# Antibody Fv variants against a phage SWIM-type domain-containing protein

The target is a SWIM-type domain-containing protein from an uncultured Caudovirales phage.

Target sequence, possibly a single domain: MKDVTMGIEWRTVQLFLEVDGVCEVEIDADNNSKVRCTCKSFSTVARCKHVKHVKKSMSENGGNYSISIPENVDEEEAFAAMGDTKLFRDFIIKYGKVEVLD

Starting heavy (HC) and light (LC) variable domains, each numbered sequentially: VH: QVQLQQPGTELVKPGASVKLSCKASGYTFTKYFIHWVKQRPGQGLEWIGHINAGNGETNYNEKFKRMATLTVDKSSSTAYMQLSSLTSEDSAVYYCARTTSELPVIFDYWGQGTSVTVSS VL: EIQMTQTTSSLSASLGDRVTISCRASQDIWNNLNWYQQKPDGTVKLLIYYASSLLSGVPSRFSGSGSGTDYSLTISNLEQEDIATYFCQQWDGLPLTFGGGTKLEIK

Co-folded model of the target and the binder:
């Protein structure tokens, strides 16, 4: 349960590698304008370079985030992941491109 | 059920200090941030700073850094703001506010405010 | 620091009116904006977060809109209990900053 009090179902869309581990950027499954990150900066001041990067990418892509995955991914696994946020997160962790911001 | 209780008034002489309290109830105090906001008569709201009630970490608006000190007492679920070297410009209503657990910049519950009057 | 401007400091309207309160940021704030209501007795409540998301329990006659630097709060079908001062607040950068407020009165 990630956000029971707000009723938001968060969907992981991008991974970032940092010195102390991997951060996840999440988007509200029902409203692409709501974006958060698991990094300490976001958990402290609700601001981080990861969210800014994702929001900028969405603004340049009609409000959607384009997720990079390998071409040889099993189509049935990808289809199943699209129907469930937990499966989707596992799919992104397994296949998603990990970005590094300068 | 969530409540932040603040005393209604404080009278203070110029140059003195005051310690304002904000007693939280109805939620798990240590899982949330407490922010402090100043409102002078006829003026808008100014953010003073915040404290993580769980670990005591603070961030201050640079404007208030030399005069404001934020602390918490976990055992009484109370946040404090000490204001030092007060002048008439510091006469204002001071609010405490809690954030949501996920977004520490959205103030979902506010205290009623403490009116501080600095006069000789 | 990011400045928030509410150019209308005071507004009078009739019951049942549709009222729009504006808020402008000195730079793009990426919808990182909240709206608060301060009643005459000093009580402050959150209405809108993320520019357009209505807090649970807030009447649906309140709505938020905008993007970039320009944001608005709209009250449709104005009621007596809506007499208050309305503040926007950005959270795109520190320090957190508020608009100067718009005081709403009923004619």
């Amino acid at each position: 349960m990630k956000d029971v009090t707000m009723g938001i179902e968060w969907r992981t869309v991008q991974l970032f590698l940092e010195v102390d581990g991997v951060c996840e950027v999440e988007i509200d499954a029902d409203n692409n304008s709501k974006v958060r990150c698991t990094c300490k900066s976001f958990s402290t001041v609700a601001r981080c370079k990861h969210v800014k990067h994702v929001k900028k990418s969405m603004s340049e892509n009609g409000g959607n985030y384009s997720i990079s995955i390998p071409e040889n991914v099993d189509e049935e696994e990808a289809f199943a992941a699209m129907g469930d946020t937990k499966l989707f997160r596992d799919f992104i962790i397994k296949y998603g491109k990990v970005e590094v911001l300068d | 059920q969530v409540q932040l209780q603040q005393p209604g008034t404080e009278l203070v002489k110029p140059g003195a200090s005051v310690k304002l309290s904000c007693k939280a109830s109805g939620y798990t105090f240590t899982k949330y941030f407490i922010h402090w906001v100043k409102q002078r008569p006829g003026q808008g709201l100014e953010w003073i700073g915040h404290i993580n009630a769980g670990n005591g970490e603070t961030n201050y608006n640079e404007k208030f850094k030399r005069m404001a000190t934020l602390t918490v007492d976990k055992s009484s679920s109370t946040a404090y703001m000490q204001l030092s070297s007060l002048t008439s410009e510091d006469s204002a209503v001071y609010y405490c506010a809690r954030t949501t657990s996920e977004l520490p910049v959205i103030f979902d519950y506010w205290g009623q405010g403490t009116s501080v009057t600095v006069s000789s | 620091e990011i400045q928030m401007t509410q150019t209308t400091s005071s507004l009078s309207a009739s019951l049942g009116d549709r009222v729009t309160i504006s808020c402008r940021a000195s730079q793009d704030i990426w919808n990182n904006l909240n709206w608060y209501q301060q009643k005459p007795d000093g009580t402050v409540k959150l209405l809108i977060y993320y520019a357009s998301s209505l807090l649970s329990g807030v009447p649906s006659r309140f709505s938020g809109s905008g993007s970039g630097t320009d944001y608005s709060l709209t009250i449709s079908n104005l009621e007596q209990e809506d007499i208050a001062t309305y503040f926007c607040q950005q959270w795109d950068g520190l320090p957190l900053t508020f608009g100067g407020g718009t005081k709403l009165e009923i004619k």

All structures and binding outcomes here are computed predictions, and none comes from an experiment.

## 1. HC E57->Q, HC P104->T

HC E57 forms a salt bridge with target K40, and HC P104, in CDR-H3, rests against target S43 and T44. With both changes in place, the binder is predicted to underperform the parent sequence. The complex is not reliably modelled. Losing either the charge or proline's rigidity could be responsible.

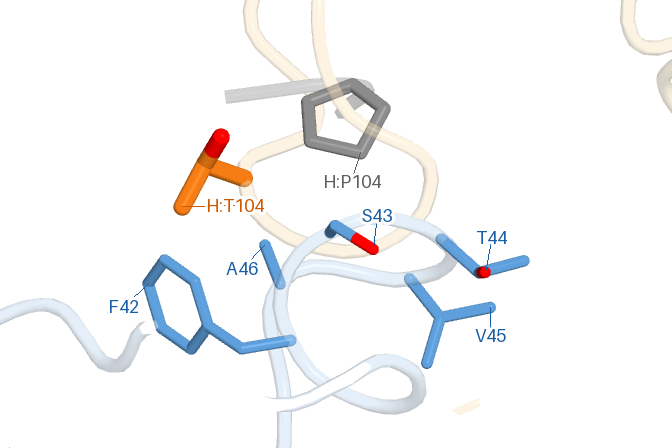
HC P104->T overlaid on the parent pose near target S43 and T44, with the old side chain gray, the new one orange and target residues blue. These views use one predicted model apiece and draw its polar contacts as dashes; a bond that most other predictions lack is treated as absent in the text.

## 2. LC Y50->W

LC Y50, in CDR-L2, lies against target K34 and hydrogen-bonds to the target V35 backbone.

Prediction // LC Y50->W // probably a much better binder.

The tryptophan gives up the hydrogen bond but contacts target W10 as well as K34. Its broader ring likely covers this aromatic and aliphatic patch better. This variant becomes the parent sequence.

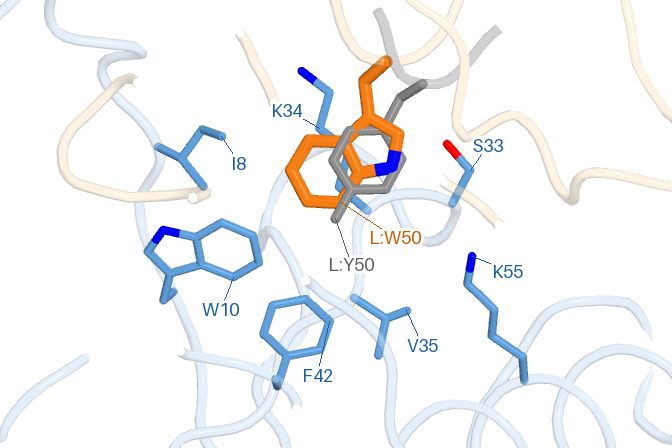
LC Y50->W beside target W10, K34 and V35.

## 3. HC H50->R, HC E102->K

HC H50 contacts target T44, while HC E102 grazes target W10 and R36. For this variant, we'd expect binding far weaker than the parent's. No dependable pose emerges. Lysine may be repelled by target R36, or arginine may crowd target T44.

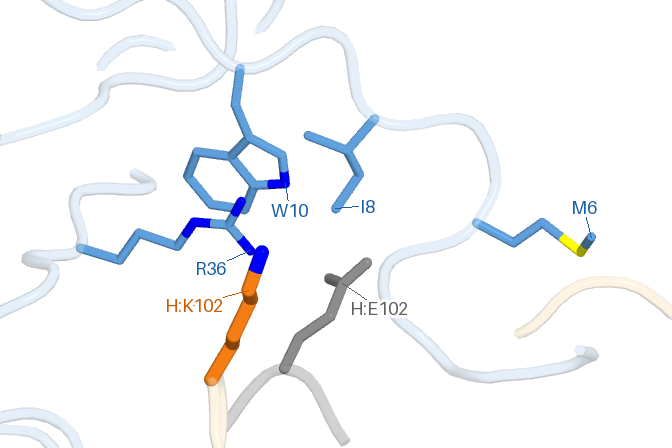
HC E102->K near target W10 and R36.

## 4. HC F33->H, HC N59->Y, HC P104->L, LC W50->V

HC F33, N59 and P104 meet the target's S43 to V45 stretch, N59 only lightly. LC W50 covers target W10 and K34. With these changes, the binder is predicted to fall far below the parent. Its placement is uncertain, plausibly because two contact patches are disturbed together.

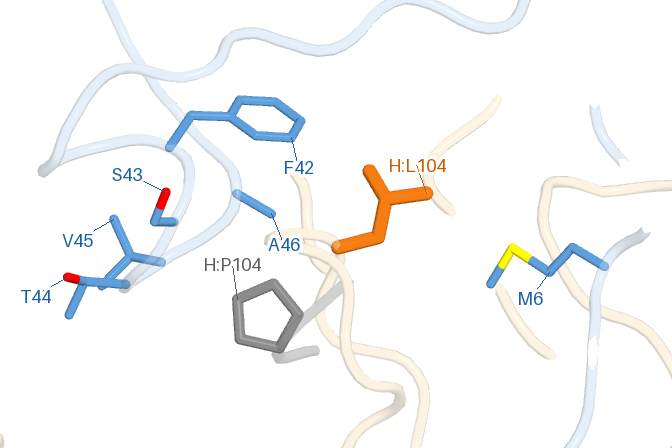
HC P104->L overlaid on the parent pose near target S43, T44 and V45.

## 5. HC N59->L, LC G93->D

HC N59 brushes target T44 and V45, and LC G93, in CDR-L3, brushes target R47.

Prediction // HC N59->L, LC G93->D // probably a better binder.

The leucine makes only light contact with target V45, while the aspartate forms a salt bridge with target R47. That pairing is the likelier explanation, though neither change is tested alone. Both carry forward.

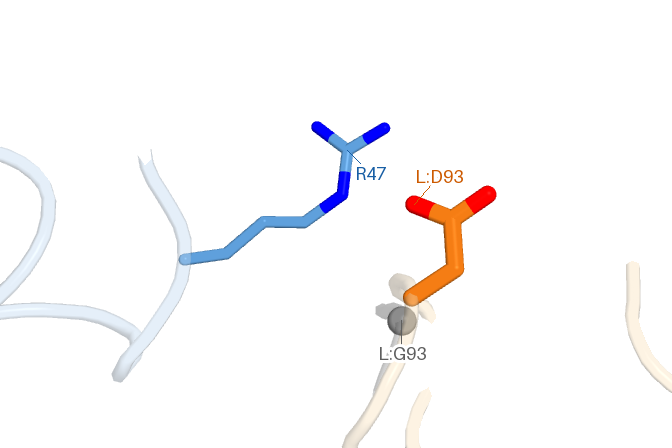
LC G93->D beside target R47.

## 6. LC W50->Y, LC D93->G

LC W50 contacts target W10 and K34, and LC D93 pairs with target R47. For this double reversion, we'd expect much weaker binding than the parent's. Tyrosine regains the target V35 hydrogen bond, but the W10 contact and salt bridge go, as do CDR-H3 contacts with target D3 and T5. Keeping HC L59 does not appear to compensate.

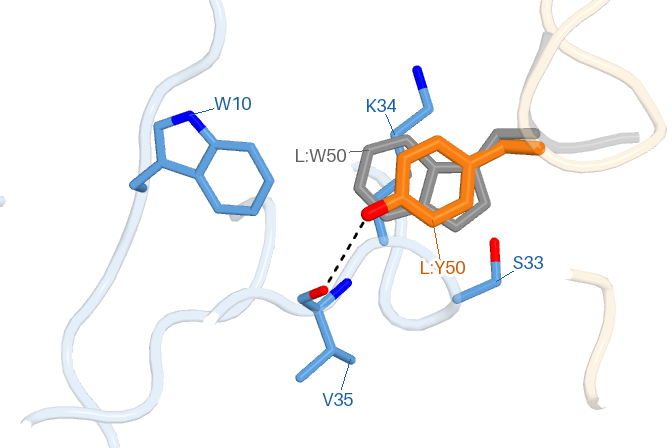
LC W50->Y beside target W10, K34 and V35.

## 7. HC E102->S, LC W30->Y, LC S53->Y, LC L55->W

HC E102 hydrogen-bonds to target T5 and pairs with target R36. LC W30 lies against target K55 and S59, LC S53 hydrogen-bonds to target K34, and LC L55 grazes target V4. With these changes, the binder is predicted to underperform the parent badly. The pose is unresolved, and both lost polar contacts and added bulk are suspects.

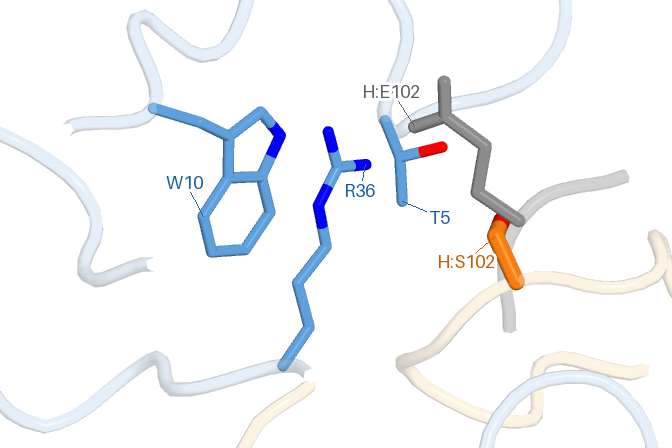
HC E102->S overlaid on the parent pose near target T5, W10 and R36.

## 8. LC D92->R

LC D92 makes a backbone hydrogen bond with target R47.

Prediction // LC D92->R // probably a much worse binder.

The arginine only skims target R47. Contacts with target T5 and S59 disappear, while others form at M6. A positive charge near target R47 and K52 may unsettle the wider interface.

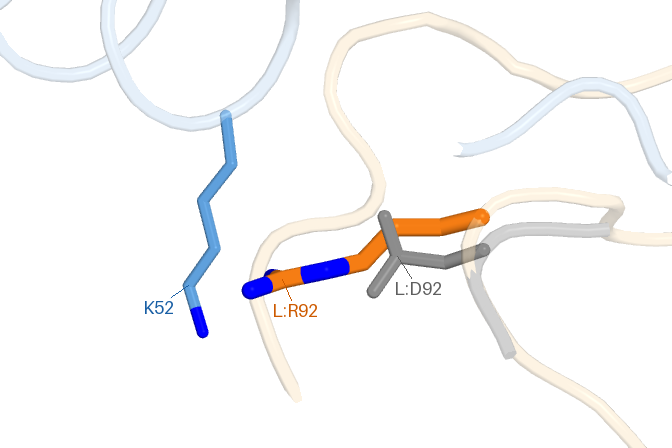
LC D92->R near target K52.

## 9. LC W91->F

LC W91 sits against target A46. For this variant, we'd expect weaker binding than the parent's. Phenylalanine hardly reaches the alanine, suggesting that this small target side chain needs the larger ring to meet it.

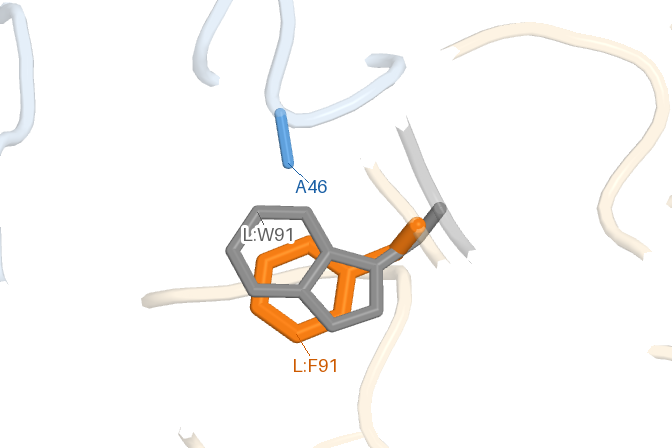
LC W91->F beside target A46.

## 10. HC T100->Y

HC T100 contacts target V4. With tyrosine in place, the binder is predicted to do far worse than the parent. The ring meets target D3 instead, HC S101 loses its hydrogen bonds to that residue, and HC F33 leaves target T44. The extra bulk probably displaces neighboring contacts.

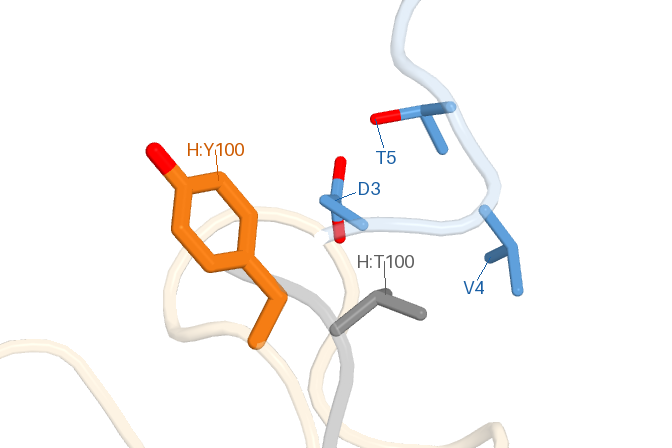
HC T100->Y beside target D3, V4 and T5.

## 11. HC V105->T, LC W30->D, LC W91->F, LC D92->E

HC V105 contacts target V45 and A46, and LC W91 also meets A46. LC W30 covers target K55 and S59, and LC D92 bonds through backbone to target R47.

Prediction // all four changes // probably a worse binder.

Threonine and glutamate keep their predecessors' contacts, and LC D30 gains a salt bridge with target K55. However, the pose shifts and CDR-H3 contacts with target D3 and T5 are lost. LC F91, already unfavorable alone, again hardly reaches target A46 and may explain part of the decline.

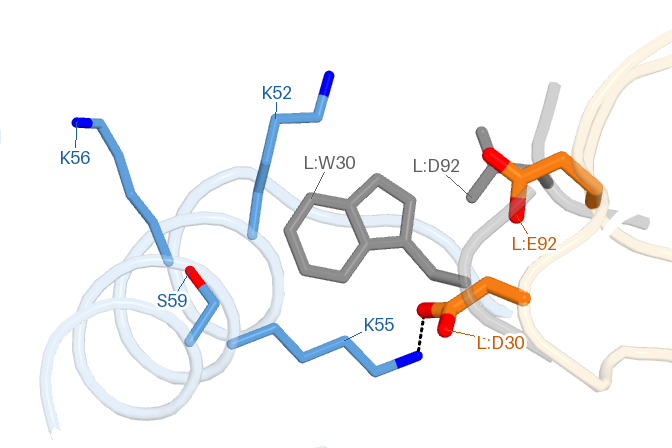
LC W30->D and LC D92->E near target K52, K55, K56 and S59.

## 12. HC P104->L

HC P104 rests against target S43 and T44. For this variant, we'd expect binding far weaker than the parent's. No reliable pose is found. Proline's compact ring probably shapes the loop to fit here, consistent with the threonine and leucine results in variants 1 and 4.

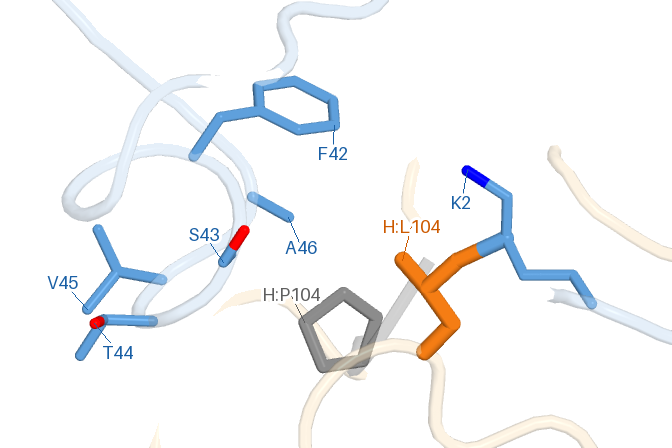
HC P104->L near target S43, T44 and V45.

## 13. HC T100->S, HC S101->F, HC V105->L, LC D93->F

HC T100 contacts target V4, HC S101 hydrogen-bonds to target D3, HC V105 meets target V45 and A46, and LC D93 pairs with target R47. With these changes, the binder is predicted to trail the parent by a wide margin. The modelled complex is unreliable. Either reshaping CDR-H3 or removing the salt bridge could contribute.

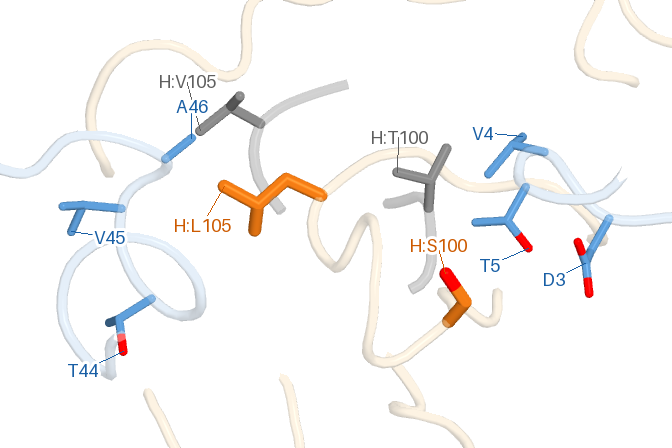
HC V105->L and HC T100->S near target V45, A46 and V4.

## 14. HC E57->D

HC E57 forms a salt bridge with target K40.

Prediction // HC E57->D // probably a neutral change.

The shorter aspartate holds no persistent target contact, so this bridge seems dispensable. That points toward HC P104->T as the problem in variant 1. The parent stays as it is.

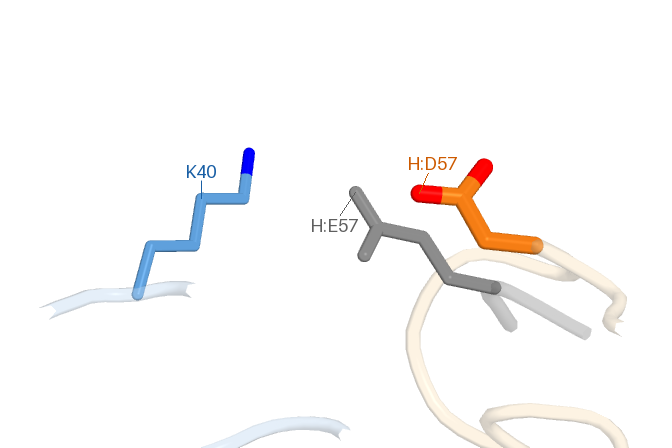
HC E57->D near target K40.

## 15. HC Y32->E, LC W50->Q

HC Y32 has no lasting target contact, whereas LC W50 covers target W10 and K34. For this variant, we'd expect much weaker binding than the parent's. The binder cannot be placed with confidence. Losing the tryptophan's surface is the likelier cause, though the added charge may also matter.

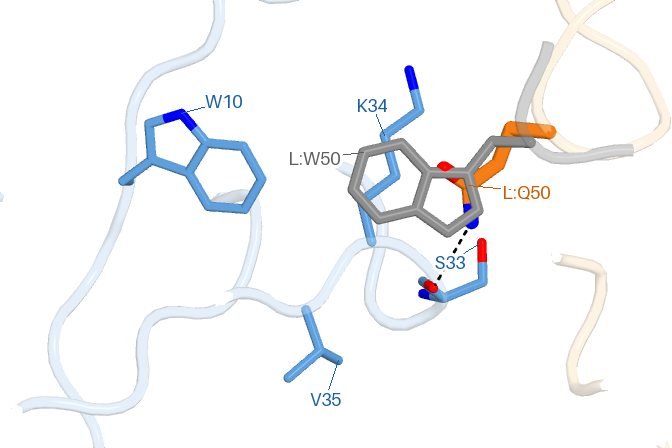
LC W50->Q near target W10, K34 and V35.

## 16. HC S101->K, HC D108->E, LC N31->F, LC L94->Y

HC S101 hydrogen-bonds to target D3, and LC L94 contacts target V45. HC D108 and LC N31 do not consistently touch the target. With these changes, the binder is predicted to outperform the parent.

LC Y94 lies against target V45 and R47 and hydrogen-bonds to the V45 backbone. LC F31 meets target S33, and LC W30 and W50 gain target M58 and V35, respectively. HC E108 grazes target T5, but HC K101 finds no stable partner, and other HC contacts with target T5, K40 and T44 are lost. Broader aromatic packing by the LC may outweigh these losses, although no change is isolated. All four carry forward.

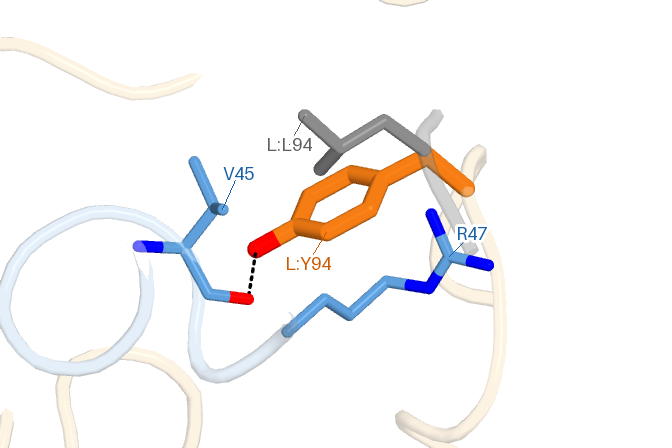
LC L94->Y beside target V45 and R47.

## 17. HC V105->I, LC W30->D, LC W50->Y, LC D93->S

HC V105 contacts target A46, and LC D93 pairs with target R47. LC W30 covers target V35, K55 and M58, while LC W50 covers target W10, K34 and V35.

Prediction // all four changes // probably a much worse binder.

No trustworthy pose results, plausibly because both tryptophans and the salt bridge go at once.

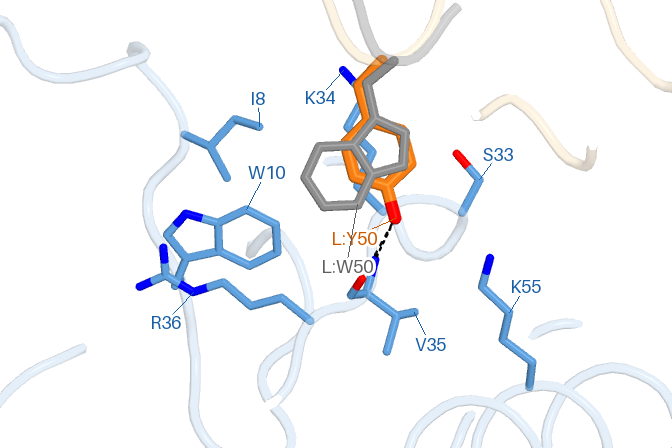
LC W50->Y near target W10, K34 and V35.

## Final design and what the predictions favor

Variant 16 is the best overall, with a confidently modelled interface and predicted binding far stronger than the starting design's. It carries HC L59, K101 and E108, and LC F31, W50, D93 and Y94.

Final sequence: VH: QVQLQQPGTELVKPGASVKLSCKASGYTFTKYFIHWVKQRPGQGLEWIGHINAGNGETLYNEKFKRMATLTVDKSSSTAYMQLSSLTSEDSAVYYCARTTKELPVIFEYWGQGTSVTVSS VL: EIQMTQTTSSLSASLGDRVTISCRASQDIWFNLNWYQQKPDGTVKLLIYWASSLLSGVPSRFSGSGSGTDYSLTISNLEQEDIATYFCQQWDDYPLTFGGGTKLEIK

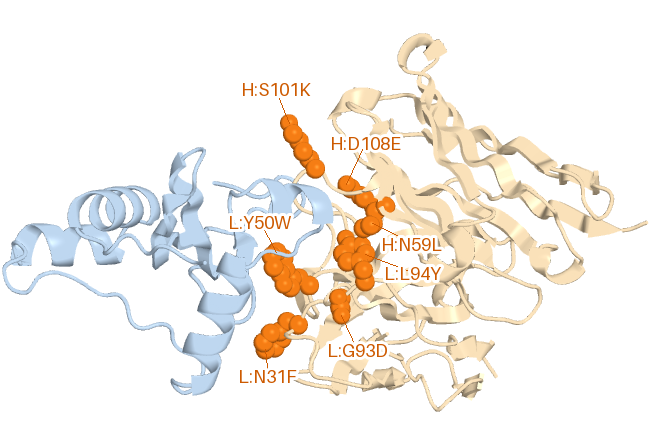
The final complex, with the target pale blue, the binder pale orange and side chains that differ from the start as orange spheres.

The predictions favor large aromatics on the LC. Single changes support tryptophan at LC 50, against target W10, K34 and V35, and at LC 91, against target A46. LC W30, F31 and Y94 extend the packing, though their contributions are not separated.

Acidic side chains appear to suit the target's arginines, with LC D93 at R47 and HC E102 at R36, while the bridge to target K40 looks optional. In CDR-H3, the predictions favor keeping HC P104 against target S43 to V45, flanked by HC L103 on target F42 and HC V105 on target A46.

They disfavor smaller residues at LC 50 or 91, arginine at LC 92, a bulky ring at HC 100 and replacement of HC P104.